Engineer: The target is an HNH endonuclease signature motif containing protein from Nocardioides, possibly just one domain of it.

Target sequence: TKVTIKPVIDLNTNLTTDSYVPSTAIAEQVDLRDRRCVFPFCTRTRTDRDHRIPYDTGGDTGGQTESTNIARLCRGHHRAKTFSTWTYDIPAPGVYVWHSPAGNTLLVDRTAEP

Starting minibinder: MSEEEKRRRLERIMRFMREMSEKLMKALEELRKKKRKGEDRKVTVPLQFEGERFIITFNSDDDDEDAIYEEIEMIIMEFAEEMRAVMNA

A model of the two together, with the target as the first chain:
Amino acid sequence: TKVTIKPVIDLNTNLTTDSYVPSTAIAEQVDLRDRRCVFPFCTRTRTDRDHRIPYDTGGDTGGQTESTNIARLCRGHHRAKTFSTWTYDIPAPGVYVWHSPAGNTLLVDRTAEP
Amino acid sequence: MSEEEKRRRLERIMRFMREMSEKLMKALEELRKKKRKGEDRKVTVPLQFEGERFIITFNSDDDDEDAIYEEIEMIIMEFAEEMRAVMNA
């Protein structure tokens, strides 16, 4: 039996890049962290990669392409977030805090998932 | 997924939807009571389904109860979409 050794992905390390498109390292980290759409109750595994805070080439007020600013959202929830006032934070790997248009907070804790 | 496994999953989803609906409607009523009393209008609803934990905090300074009701309905509809996906798999 042949054993292939790959680097361990540390979900607690923030990876960053200077471009809009996530690097392979960021994409792999995010895919491991977010096994499916991170919107509350969603189970869809076919997702886009969303800039939590929209990418801003000016750098003053916008988000960068980095592990803490990228998450997986299905097409429907990616559009819902983009065209509404839904926002979310990622305070820890596998924990997502969503803020609804009505001002409600929805915390999703996936840290106990096998 | 076998038809029996699909049926059992639908039963679990339906049971959760009923429990969730009851808790969310109670939360709305608690928000209404707090508004009438002039209290802090924060109500927290913990939920758990198949190893995933959800904590919904209703914290509205807005008098627009219709918007809160619409969000509750939207949450419930997300599970209805999941139920349809299971039925069609």
């Amino acid at each position: 039996t042949k054993v292939t050794i790959k680097p361990v992905i540390d979900l607690n390390t923030n990876l960053t890049t200077d471009s809009y498109v996530p690097s392979t390292a960021i994409a792999e980290q995010v895919d491991l962290r977010d096994r499916r759409c991170v919107f509350p109750f969603c189970t869809r595994t076919r997702t886009d990669r969303d800039h939590r805070i929209p990418y801003d080439t000016g750098g003053d007020t916008g988000g960068q392409t980095e592990s803490t600013n990228i998450a997986r959202l299905c097409r429907g929830h990616h559009r819902a977030k983009t065209f509404s006032t839904w926002t979310y934070d990622i305070p820890a790997p596998g924990v997502y805090v969503w803020h609804s248009p009505a001002g409600n907070t929805l915390l999703v804790d996936r840290t106990a998932e096998p | 997924m076998s038809e029996e496994e699909k049926r059992r999953r639908l039963e679990r989803i339906m049971r959760f939807m009923r429990e969730m609906s009851e808790k969310l409607m109670k939360a709305l009523e608690e928000l209404r009571k707090k508004k009438r009393k002039g209290e802090d209008r924060k109500v927290t609803v913990p939920l758990q389904f198949e190893g995933e934990r959800f904590i919904i905090t209703f914290n509205s300074d807005d008098d627009d109860e219709d918007a809160i009701y619409e969000e509750i309905e939207m949450i419930i509809m997300e599970f209805a979409e999941e139920m349809r996906a299971v039925m069609n798999a």

Analyst: Every structure and outcome here is a computer prediction, and none is a measurement.

Engineer: What happens with E52Y, S60A and I68V in the binder?

Analyst: The variant is predicted to bind more weakly than the start. These substitutions lie in the second strand, a loop and the second helix, respectively. Neither design settles into a reliable position on the target, so contacts cannot explain the difference. The start remains the working design.

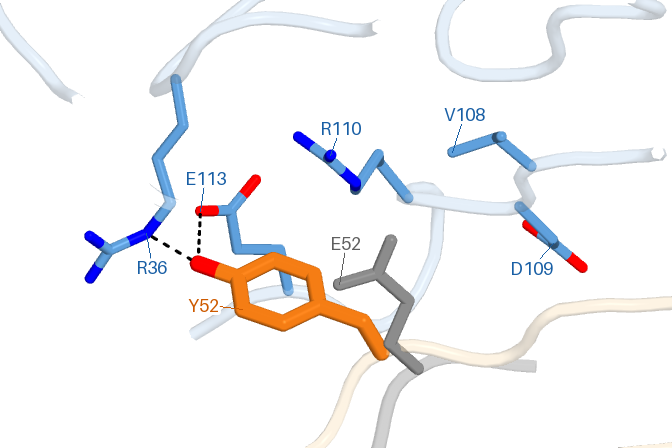
E52Y near target R36, V108, D109, R110 and E113, with the old side chain gray, the new one orange and target residues blue. These views use one predicted model apiece and draw its polar contacts as dashes; the discussion ignores those that don't recur across predictions.

Engineer: What about R53V with I75S?

Analyst: Predicted affinity falls. The second strand loses a positive charge and the second helix loses a hydrophobic side chain, but the binder's placement is still too uncertain to interpret. Neither substitution is kept.

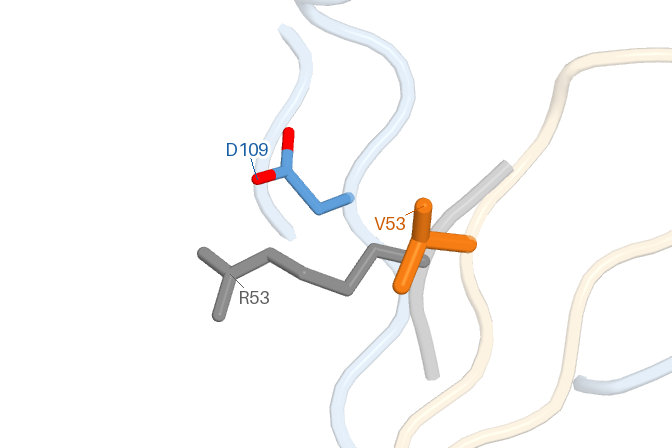
R53V beside target D109.

Engineer: And E52P, I56V and F58Y, all in the second strand?

Analyst: The calculation disfavors them. Proline lacks the backbone NH used in strand pairing, but with no dependable docking before or after, that is only a general concern. The working design is unchanged.

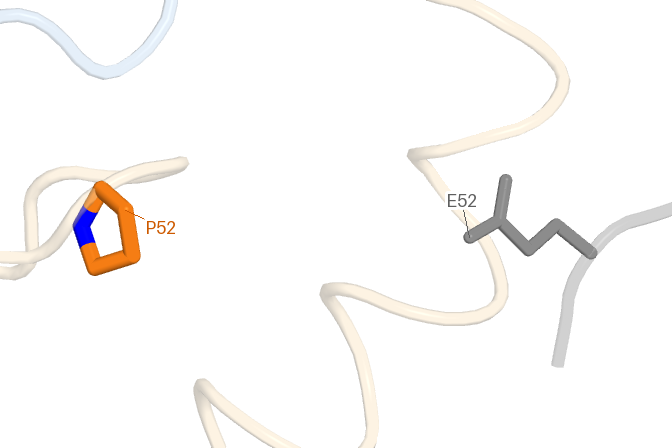
E52P, with the old binder overlaid on the new pose and no target residue near enough to draw.

Engineer: How do I75H, E82Q and A85E in the second helix fare?

Analyst: This variant is predicted to bind far more tightly and becomes the working design. A defined interface appears where the placement was uncertain. Binder H75 rests against target F41, binder Q82 hydrogen bonds to the target's F41 backbone and T43, and binder E85 forms a salt bridge with target R44.

One face of the helix thus offers a ring to an aromatic residue, an amide to polar groups and an acid to an arginine. That complementarity plausibly fixes the binder in place, though this variant cannot divide the credit among the substitutions.

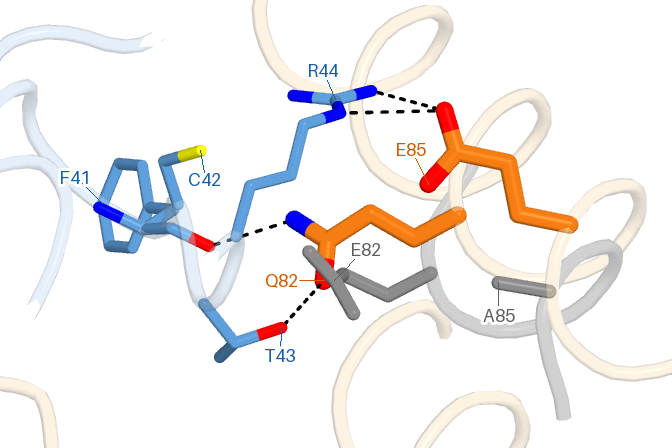
E82Q and A85E alongside target F41, C42, T43 and R44.

Engineer: What does E52D do on its own?

Analyst: It is expected to help, and it is carried forward. Like the glutamate, the aspartate forms salt bridges with target R36 and R110 and lies against R110. The changes are nearby: binder F49 and E50 now touch target T43, and the E50 backbone hydrogen bonds to target R36. The shorter acid may draw the neighboring loop closer while preserving the charge pairing.

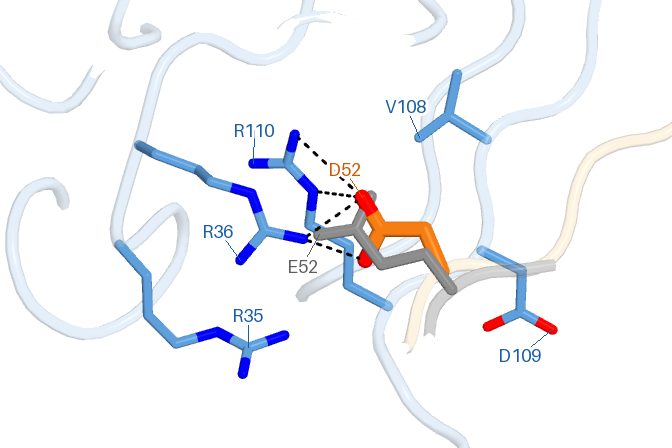
E52D among target R35, R36, V108, D109 and R110.

Engineer: Suppose we combine G51N, M74V and H75Q.

Analyst: Predicted affinity falls sharply, so they are dropped. In the second helix, M74 lies against target F39 and W86, whereas the shorter valine makes no lasting contact. Q75 still meets target F41 and adds L106. In the loop, N51 only grazes the target, much as glycine does.

Elsewhere, binder D52 comes near the like charge of target E113, binder M20 leaves target F41, and binder R9 and F49 leave target T43. New hydrogen bonds from binder N59 and E78 apparently cannot compensate. No single substitution can be blamed.

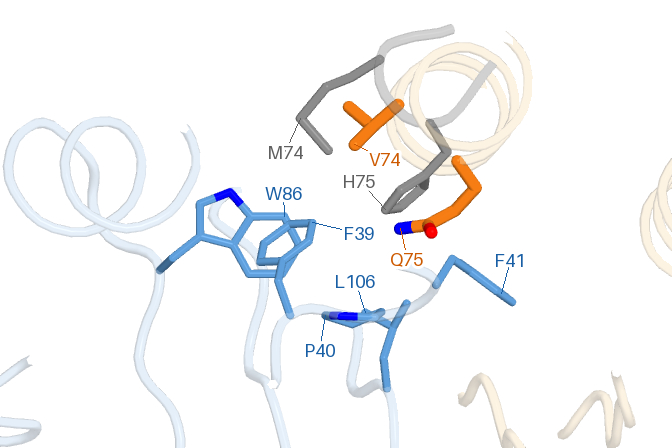
H75Q and M74V with target F39, P40, F41, W86 and L106.

Engineer: How about G51P with F79Y?

Analyst: The pair is predicted to be harmful and is not kept. Locally it adds contacts: P51 presses against target E113, which glycine only skims, and Y79 keeps the phenylalanine's contact with target F41 while hydrogen bonding to its backbone. However, binder D52 again approaches target E113, binder R9 and F49 lose target T43, and the binder E50 backbone loses target R36. The loop may need glycine's flexibility, though neither replacement of G51 comes alone.

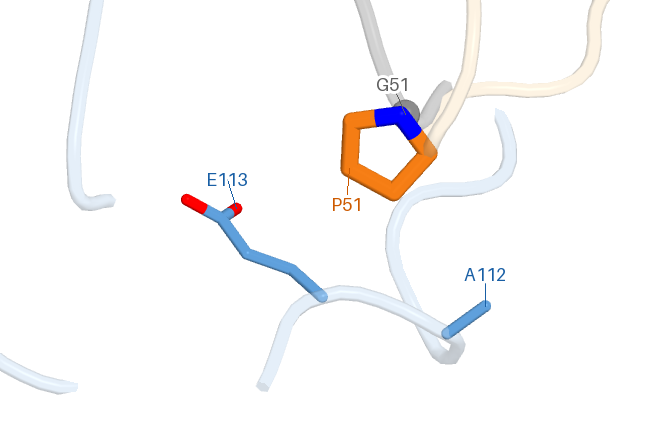
G51P next to target A112 and E113.

Engineer: What do I68V and M74L do in the second helix?

Analyst: Together they are predicted to bind more tightly, giving a new working design. Their own contacts do not explain it. V68 loses isoleucine's faint contact with target A102 and N104, and L74 only brushes target W86 and P101, where methionine lies firmly against F39 and W86.

The helix may sit differently, since the binder A67 backbone gains a hydrogen bond to target N104, and binder E78 gains one to target H77. These might outweigh the contacts lost at binder F49, E50 and I55.

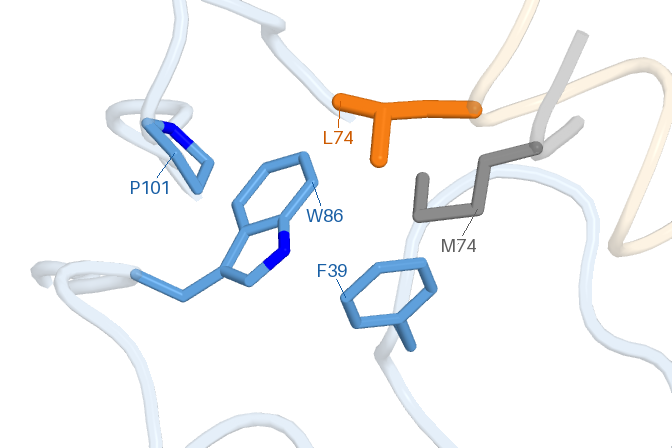
M74L near target F39, W86 and P101.

Engineer: And F79L with Q82R?

Analyst: They are expected to hurt, and the working design stands. Leucine hardly reaches target F41, which the F79 ring contacts well. Arginine gives up Q82's hydrogen bond to that residue's backbone and puts a positive charge beside target R44. Poorer packing and repulsion are both plausible causes. Binder E50 and I55 regain contacts, but hydrogen bonds from binder R9 and A67 disappear.

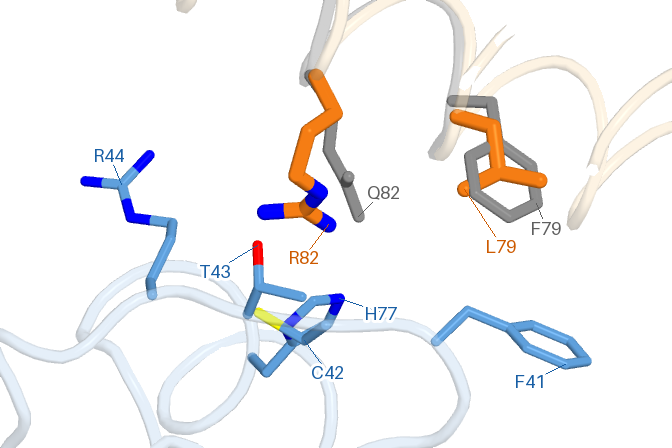
Q82R and F79L with target F41, C42, T43, R44 and H77.

Engineer: What is the effect of E85Q alone?

Analyst: It is predicted to bind far more weakly and is discarded. Glutamine is about the size of glutamate and still lies against target R44, but it cannot form the salt bridge. Binder F49, E50 and A67 also lose contacts farther away. Since little changes except the charge, this suggests that the salt bridge anchors the wider interface.

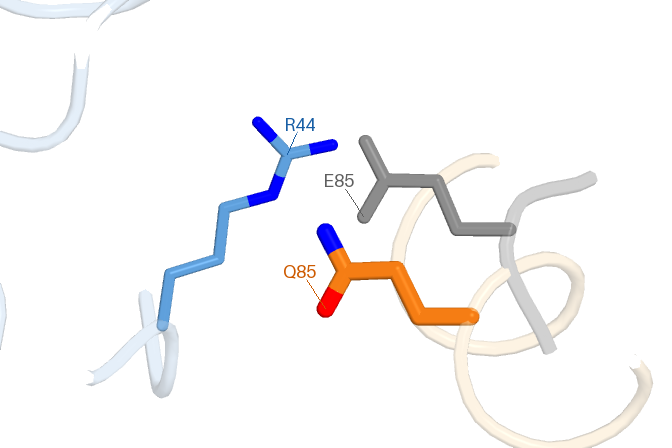
E85Q facing target R44.

Engineer: What about L24F, in the first helix?

Analyst: The calculation favors it, and it joins the working design. Neither side chain makes sustained contact with the target, although the binder E50 backbone recovers its hydrogen bond to target R36. The larger ring might adjust the binder's internal packing and so position that loop, but the contacts give no direct explanation.

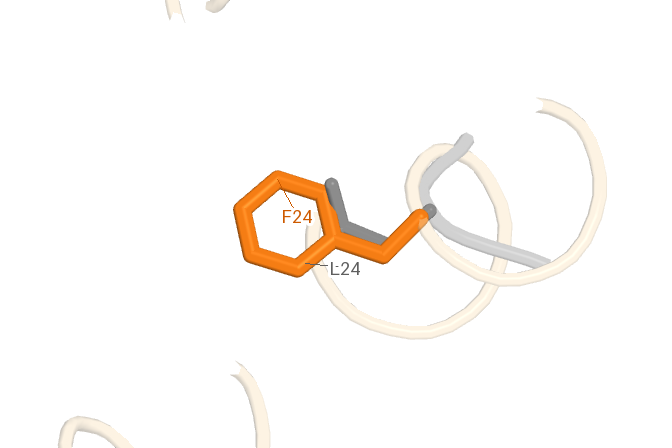
L24F, with no target residue close enough to show.

Engineer: How does T57I fare in the second strand?

Analyst: Predicted affinity falls, so threonine stays. Both residues pair backbone to backbone with target T105, and isoleucine adds side-chain contact with it. Binder Q82 also gains a hydrogen bond to target T43. Yet binder F49 leaves target F41, binder E50 and A67 lose backbone hydrogen bonds, and binder D52 nears target E113. The extra bulk may improve local packing at the expense of the overall fit.

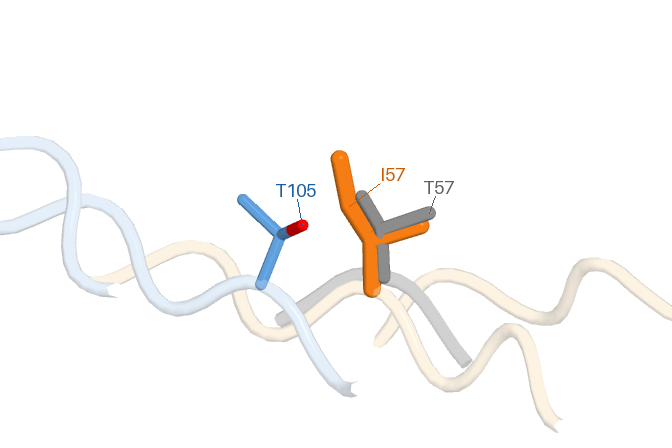
T57I against target T105.

Engineer: And E70Q, in the second helix?

Analyst: It is predicted to be harmless, with no real gain, and is not adopted. Glutamate rests against target A102, while glutamine only grazes it, and binder R53 loses some contact with target D109. Unlike E85, this acid has no salt bridge to the target, which may be why its charge is dispensable.

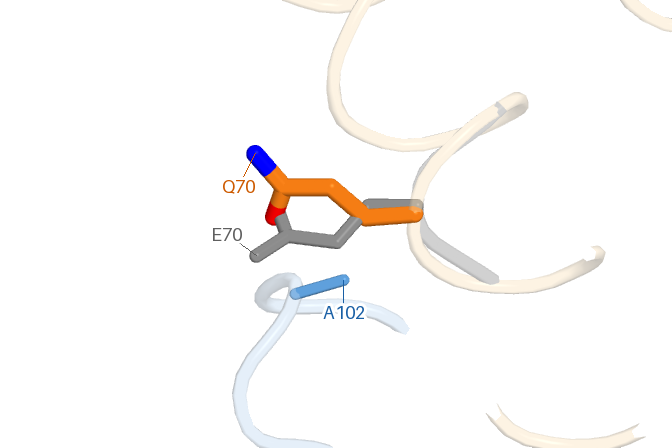
E70Q near target A102.

Engineer: What happens with I55W?

Analyst: Predicted affinity is about level, so isoleucine remains. This position in the second strand pairs with the backbone of target L107. Tryptophan preserves that pairing and adds contact with L107 through its ring, apparently to little benefit.

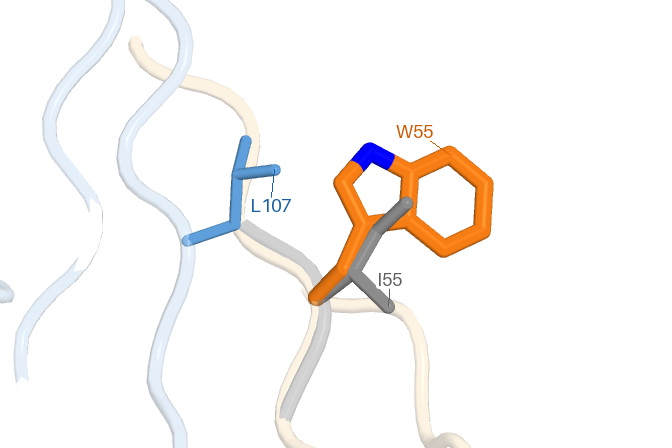
I55W beside target L107.

Engineer: What about I56V, F79W and E85L together?

Analyst: The calculation strongly disfavors them, and none is kept. Binder V56 still touches target L106, and binder W79 still touches target F41. Leucine at 85 lies against target R44 but cannot replace the salt bridge, and binder F49 and E50 lose contacts. Given E85Q, the missing charge is the likeliest cause, so this says little about the other substitutions.

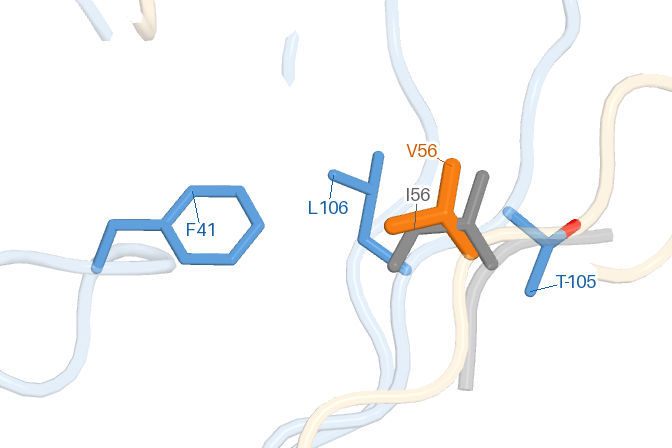
I56V with target F41, T105 and L106.

Engineer: How does I55Y compare with the working design?

Analyst: It is predicted to bind about equally well and is not taken up. Tyrosine keeps the backbone pairing with target L107 and adds side-chain contact there, while binder L74 settles against target P101. With isoleucine, tryptophan and tyrosine all comparable, the backbone seems to do the work at this position.

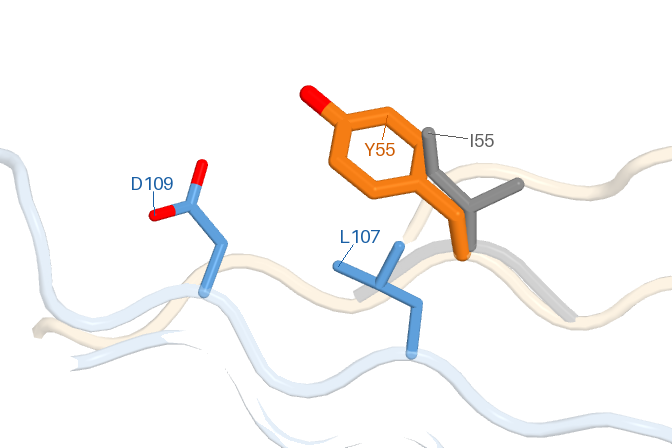
I55Y near target L107 and D109.

Engineer: And H75I with E85Q?

Analyst: The variant is predicted to bind much more weakly, so the working design holds. Binder H75 touches target F41 and W86, whereas isoleucine keeps only F41. Binder Q85 loses the salt bridge and scarcely reaches target R44, and contacts from binder R9, F49 and E50 also go. E85Q alone already causes a large predicted drop, so histidine's own contribution remains unresolved.

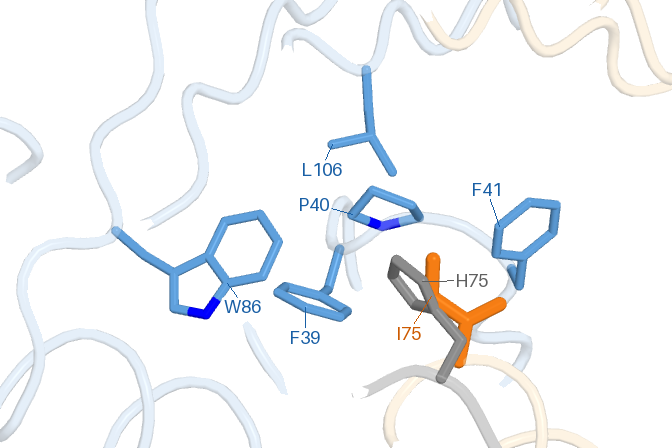
H75I among target F39, P40, F41, W86 and L106.

Engineer: Which design comes out best overall?

Analyst: The one carrying L24F, E52D, I68V, M74L, I75H, E82Q and A85E. It has a confidently modelled interface and is predicted to bind far more tightly than the start.

Final sequence: MSEEEKRRRLERIMRFMREMSEKFMKALEELRKKKRKGEDRKVTVPLQFEGDRFIITFNSDDDDEDAVYEEIELHIMEFAEQMREVMNA

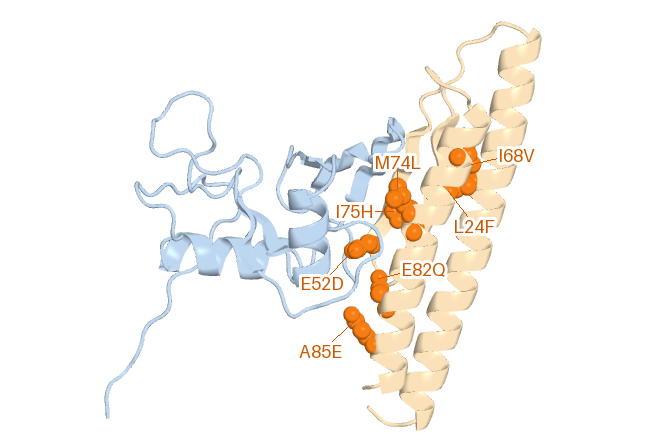
The final complex, with the target pale blue, the binder pale orange and side chains that differ from the start as orange spheres.

Engineer: What does this target want from a binder?

Analyst: The predictions favor acids facing its arginines. The clearest case is binder E85 at target R44, which binder E78 also engages. At binder position 52, aspartate is favored over glutamate opposite target R36 and R110.

They also favor hydrophobic and ring side chains around target F41, supplied by binder F16, M20, L47, F49, F54, H75 and F79. Alongside, binder R53, I55 and T57 pair by backbone with target D109, L107 and T105. Position 55 tolerates large aromatics, while 57 fares better as threonine than isoleucine. Polar contacts complete the interface, including binder R9 with target T43 and binder E71 with target S100 and N104.

Above all, the predictions argue against neutralizing binder E85. With less certainty, because those substitutions come in combinations, they disfavor a positive charge beside target R44, shrinking binder F79 and replacing binder G51. They also caution against changes that bring binder D52 toward target E113, or that add a local contact while loosening the fit elsewhere.